# Substitutions in a nanobody against a Simkania DUF6314 domain-containing protein

Target: MKQQELAGQWTLSRKVFDRERKLVGGMWGTVMFEEIDENQLLYQETVWNISGESTRFLARQTYLYLFNEEGIEIHRHGKKQDVPFLTLPYGKKVVDGHYSCKPDLYALRWVWVNAHLFYTRFSVKGIRKDHTLETLFRR

Starting nanobody, numbered sequentially like the target: EVQLVESGGGLVQAGESLRLSCAASGSLTDLAVMGWYRQPPGKQREGVAAINGDGETDYAESVKGRFAISKANAKNTVYLQMNSLRPEDTAVYYCKVYDQFDLYWGQGTQVTVSS

All structures and binding effects here are computed rather than measured, and may be mistaken.

## Y98L/L103Y

Q: In the binder's CDR3, Y98 hydrogen-bonds to target R14 and lies against M27, A59 and Q61, while L103 touches target H131. Does Y98L/L103Y bind more tightly than the template (the best design so far)?

A: No; predicted binding is weaker, with no reliable placement on the target. Leucine lacks tyrosine's hydroxyl and ring, which may matter, but either substitution could be responsible.

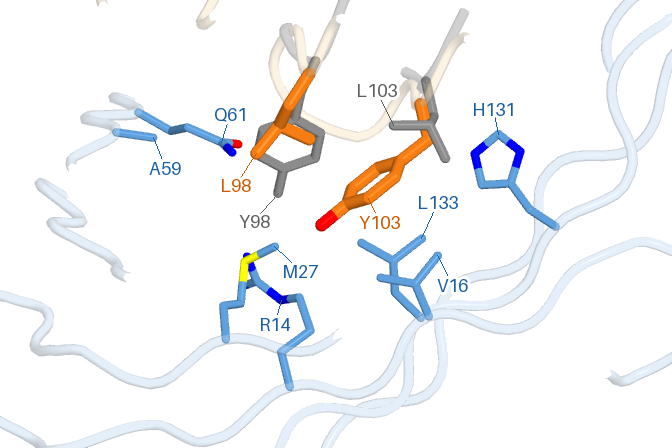
Y98L/L103Y near target R14, M27 and H131, with old side chains gray, new ones orange and target residues blue. Throughout, dashed lines are the polar contacts of just the one model drawn; the text goes by what most predictions agree on, which may be fewer bonds.

## D30S/Y59L

Q: Binder D30 (CDR1) has no stable contact, and Y59 (CDR2) grazes target S54 and T55. How does D30S/Y59L affect recognition?

A: Predicted recognition looks essentially the same. Neither new residue engages the target, suggesting that little was at stake.

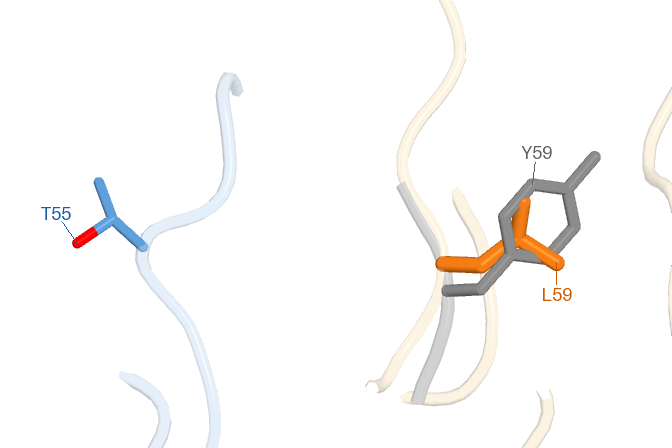
Y59L near target T55.

## L28A/T29S

Q: Neither L28 nor T29, in the binder's CDR1, holds a lasting contact. Does L28A/T29S favour binding or disfavour it?

A: It strongly disfavours predicted binding, and the complex becomes uncertain. Contacts do not explain this; the larger side chains may support the loop's shape.

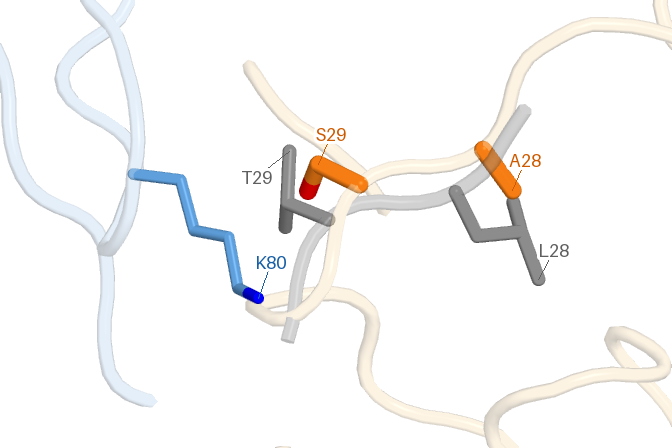
L28A/T29S near target K80.

## L28F/D54T

Q: Binder L28 makes no regular contact, while D54 (CDR2) forms a salt bridge with target R60. Does L28F/D54T tighten binding?

A: No, predicted binding is essentially unchanged. F28 brushes target K79, and T54 gives up the bridge, which seems dispensable in this pairing.

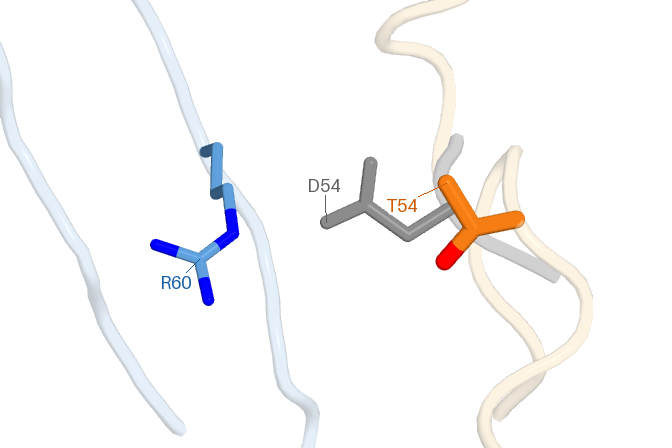
D54T near target R60.

## D54Y/Y98M

Q: Binder D54 pairs with target R60, and Y98 spans target R14, M27, A59 and Q61. What does D54Y/Y98M do to recognition?

A: Predicted recognition suffers badly, with no dependable pose. Both variants lacking Y98 lose their placement, which implicates that tyrosine without isolating it.

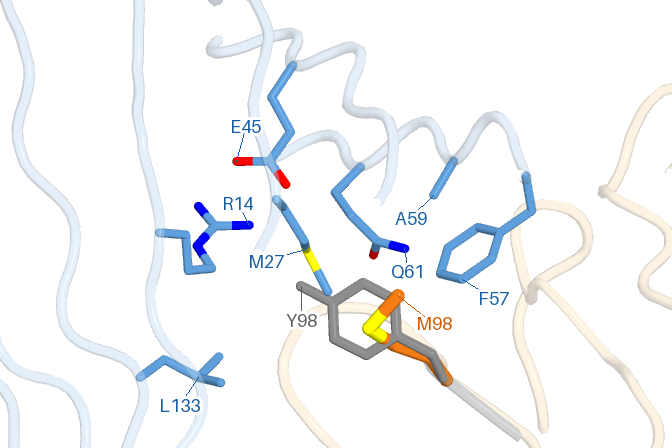
Y98M, overlaid on the earlier design's pose, near target R14, M27 and Q61.

## Q100H/F101D

Q: In CDR3, binder Q100 hydrogen-bonds to target Q61 and T62 and touches Y63 and R76. F101 rests against target Y63 and F122, its backbone bonded to H131. Is Q100H/F101D favourable?

A: Yes, it favours predicted binding and becomes the template. H100 adds a backbone hydrogen bond to target Y63. D101 forms a salt bridge with target R14 and hydrogen bonds to Q61 and Y63, despite nearby acidic E45. Satisfying these polar groups plausibly helps, though the two substitutions are not separated here.

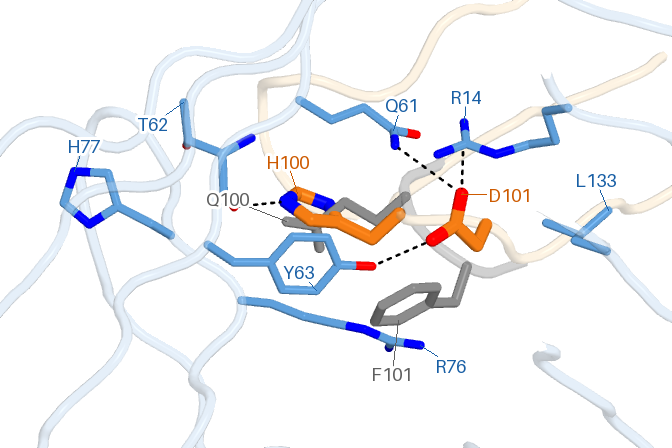
Q100H/F101D among target R14, Q61, Y63 and R76.

## L31E/L103M

Q: Binder L31 (CDR1) touches target Q61, and L103 touches target H131. Does L31E/L103M bind more tightly?

A: Yes, it is predicted to, and both substitutions are carried forward. E31 hydrogen-bonds to target Q61 and T62, while flexible M103 reaches V16 as well as H131. Either the polar bonds or the wider nonpolar contact could account for the gain.

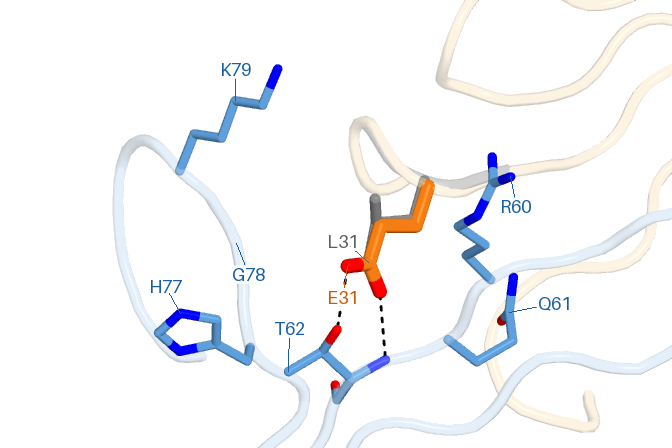
L31E near target Q61 and T62.

## H100D/D101F

Q: Binder H100 contacts target Q61, T62, Y63 and R76, and D101 pairs with target R14. How does H100D/D101F change recognition?

A: Predicted recognition suffers greatly. D100 gains a salt bridge to target R76 but loses several backbone bonds, and F101 cannot pair with R14. The new bridge apparently fails to replace the old network.

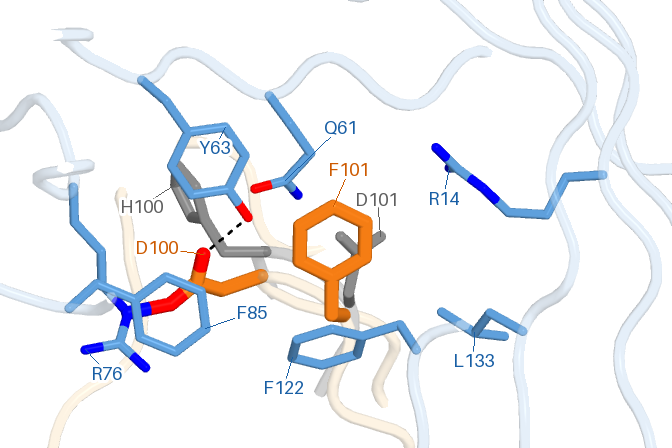
H100D/D101F among target R14, Q61, Y63 and R76.

## V33I/Y59K

Q: Binder V33 (CDR1) sits against target F57 and A59, while Y59 skims target T55. Does V33I/Y59K help or hinder binding?

A: It hinders predicted binding. I33 keeps the same partners, and K59 only grazes target S54. The contacts offer no clear cause, though isoleucine's extra bulk may fit poorly.

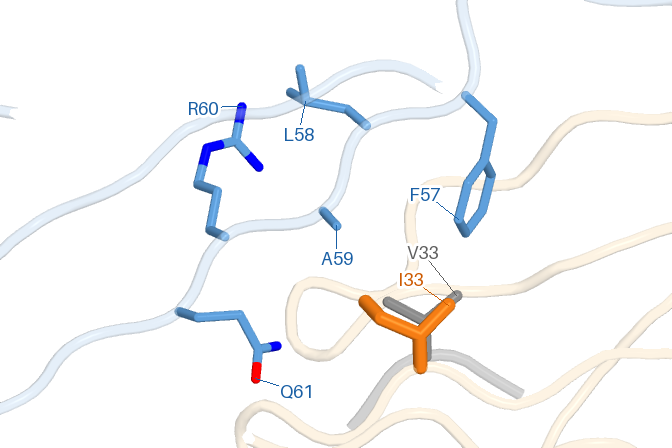
V33I near target F57 and A59.

## V33T

Q: Binder V33 meets target F57 and A59. Does V33T, which exchanges a methyl for a hydroxyl, tighten binding?

A: Yes, predicted binding is tighter, making this the template. T33 only lightly touches target L58 and A59. However, binder framework residues Y37 and G47 now engage target F57 and S51 respectively, and binder D58 shifts its hydrogen bond from the backbone of target R56 to that of L58. Threonine may let this face settle differently.

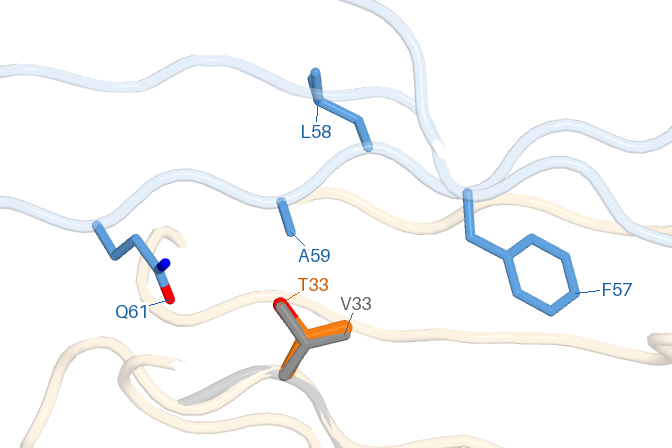
V33T near target F57, L58 and A59.

## D30S/G53P

Q: Binder D30 now touches target loop residue K79 and hydrogen-bonds to its backbone, while G53 (CDR2) grazes it. What is the effect of D30S/G53P on recognition?

A: Predicted recognition falls sharply. S30 scarcely reaches K79, P53 makes no stable contact, and the new framework contacts disappear. Proline may distort CDR2, or D30, replaceable earlier, may matter now that it engages the target.

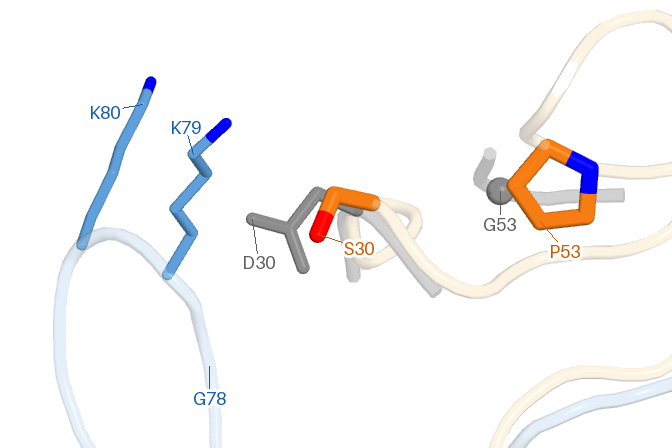
D30S/G53P beside target G78, K79 and K80.

## D99S/D101N

Q: In CDR3, binder D99 brushes target Q61, and D101 bridges to target R14. Is D99S/D101N favourable?

A: No, it strongly disfavours predicted binding. S99 still brushes Q61, while N101 reduces the salt bridge to a hydrogen bond. The lost charge is a likely contributor, but D99 might also support the loop.

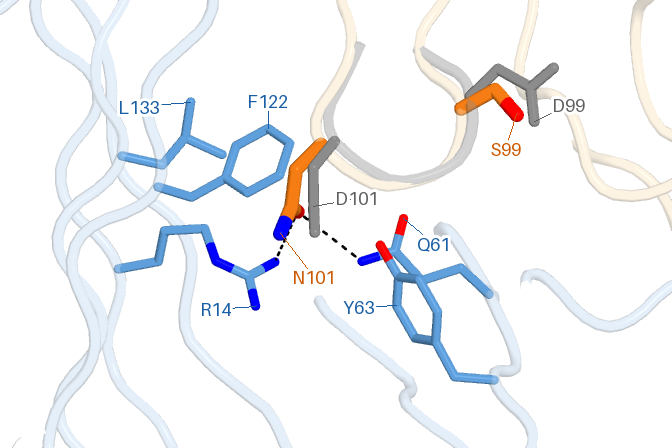
D99S/D101N near target R14, Q61 and Y63.

## D101F

Q: Binder D101 pairs with target R14 and hydrogen-bonds to Q61 and Y63. Does restoring phenylalanine, D101F, tighten binding?

A: No; predicted binding is weaker. F101 fits against target Y63, F122 and L133 but lacks those side-chain bonds. This lone substitution suggests that the site values charge pairing above aromatic contact.

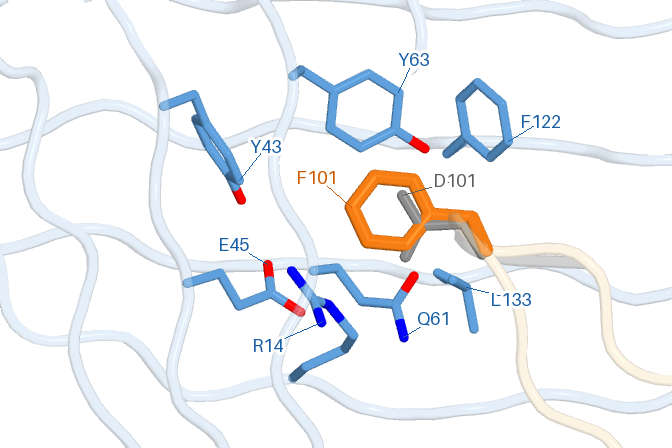
D101F among target R14, Y63, F122 and L133.

## E56G/M103I

Q: Binder E56 (CDR2) forms a salt bridge with target R60, and M103 touches target V16 and H131. How does E56G/M103I affect recognition?

A: Predicted recognition looks much the same, so the template stays. I103 keeps both partners, while G56 loses the bridge, perhaps tolerably because binder D54 also pairs with R60.

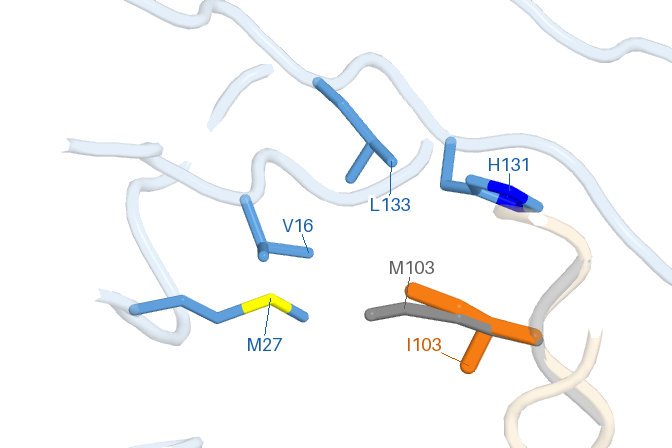
M103I near target V16 and H131.

## D54E/D99Y

Q: Binder D54 bridges target R60 and K79, while D99 lightly touches target Q61. Does D54E/D99Y favour binding or disfavour it?

A: It heavily disfavours predicted binding. E54 retains only R60, Y99 grazes target Q61 and H77, and CDR1's contacts shift. Since D54 was replaceable earlier and both variants lacking D99 fare poorly, D99 may have a structural role, though neither isolates it.

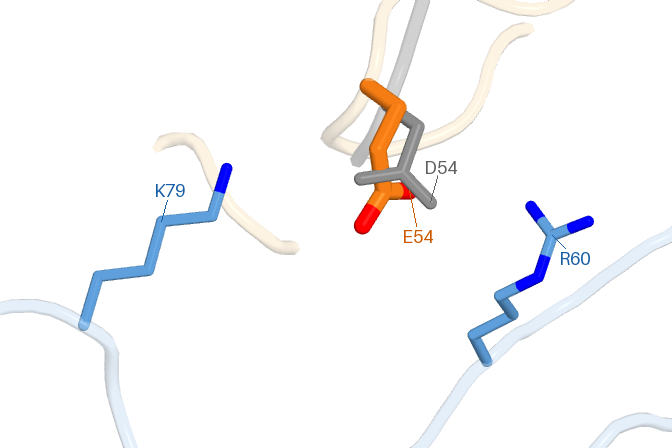
D54E near target R60 and K79.

## E56P

Q: Binder E56 pairs with target R60. Does E56P bind more tightly?

A: No; predicted binding is weaker. P56 leans on target F57, which loses binder Y37 and A50 as partners. Glycine was tolerated here alongside M103I, so proline's constrained backbone is a likelier cause than the missing charge.

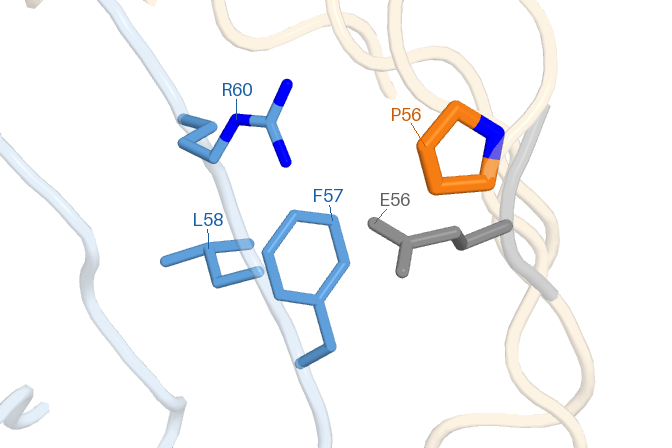
E56P near target F57 and R60.

## H100A/D102Q

Q: Binder H100 lies against target Q61, Y63 and R76. Neighbouring D102 forms salt bridges with target R76 and K129 and hydrogen-bonds to Y106. What does H100A/D102Q do to recognition?

A: Predicted recognition suffers severely. A100 keeps backbone bonds to Q61 and Y63, but of the three residues it still packs against only R76. Q102 hydrogen-bonds to Y106 and K129 without either salt bridge. Both losses probably contribute.

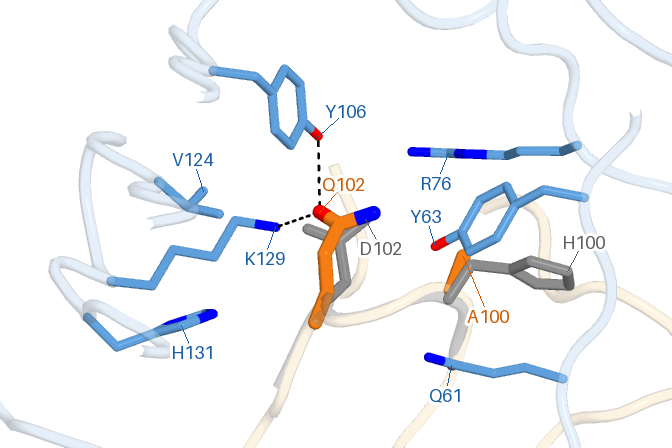
H100A/D102Q among target Y63, R76, Y106 and K129.

## L31E/V33T/Q100H/F101D/L103M

The best design carries these five substitutions. It has a confidently modelled interface and is predicted to bind far better than the starting nanobody.

Final sequence: EVQLVESGGGLVQAGESLRLSCAASGSLTDEATMGWYRQPPGKQREGVAAINGDGETDYAESVKGRFAISKANAKNTVYLQMNSLRPEDTAVYYCKVYDHDDMYWGQGTQVTVSS

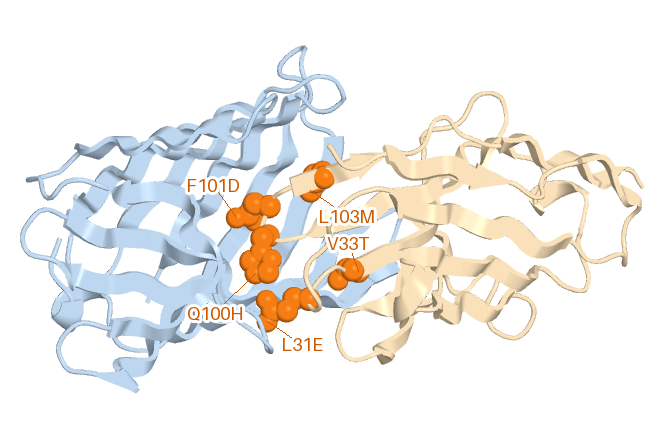
The final complex, with the target pale blue, the binder pale orange and side chains that differ from the start as orange spheres.

## What the target wants

The predictions favour a CDR3 that meets the target's basic residues with acids: D101 for R14, and D102 for R76 and K129. Beside these, they favour binder Y98 across target R14, M27 and Q61, binder H100 along target Q61 to Y63, and methionine or isoleucine at 103 against target V16 and H131.

In CDR1, they favour glutamate at 31, bonding to target T62, and threonine at 33, which accompanies framework contact with target F57. The preferences at 33 and 101 are the firmest, since each rests on a single substitution. Individual CDR2 salt bridges to target R60 appear more negotiable.

The predictions discourage phenylalanine at 101 and proline at 56. On paired evidence only, they also discourage proline at 53, isoleucine at 33, neutralising D102, replacing Y98 or D99, and shrinking L28 and T29 together. A side chain that hardly touches the target may still be worth keeping.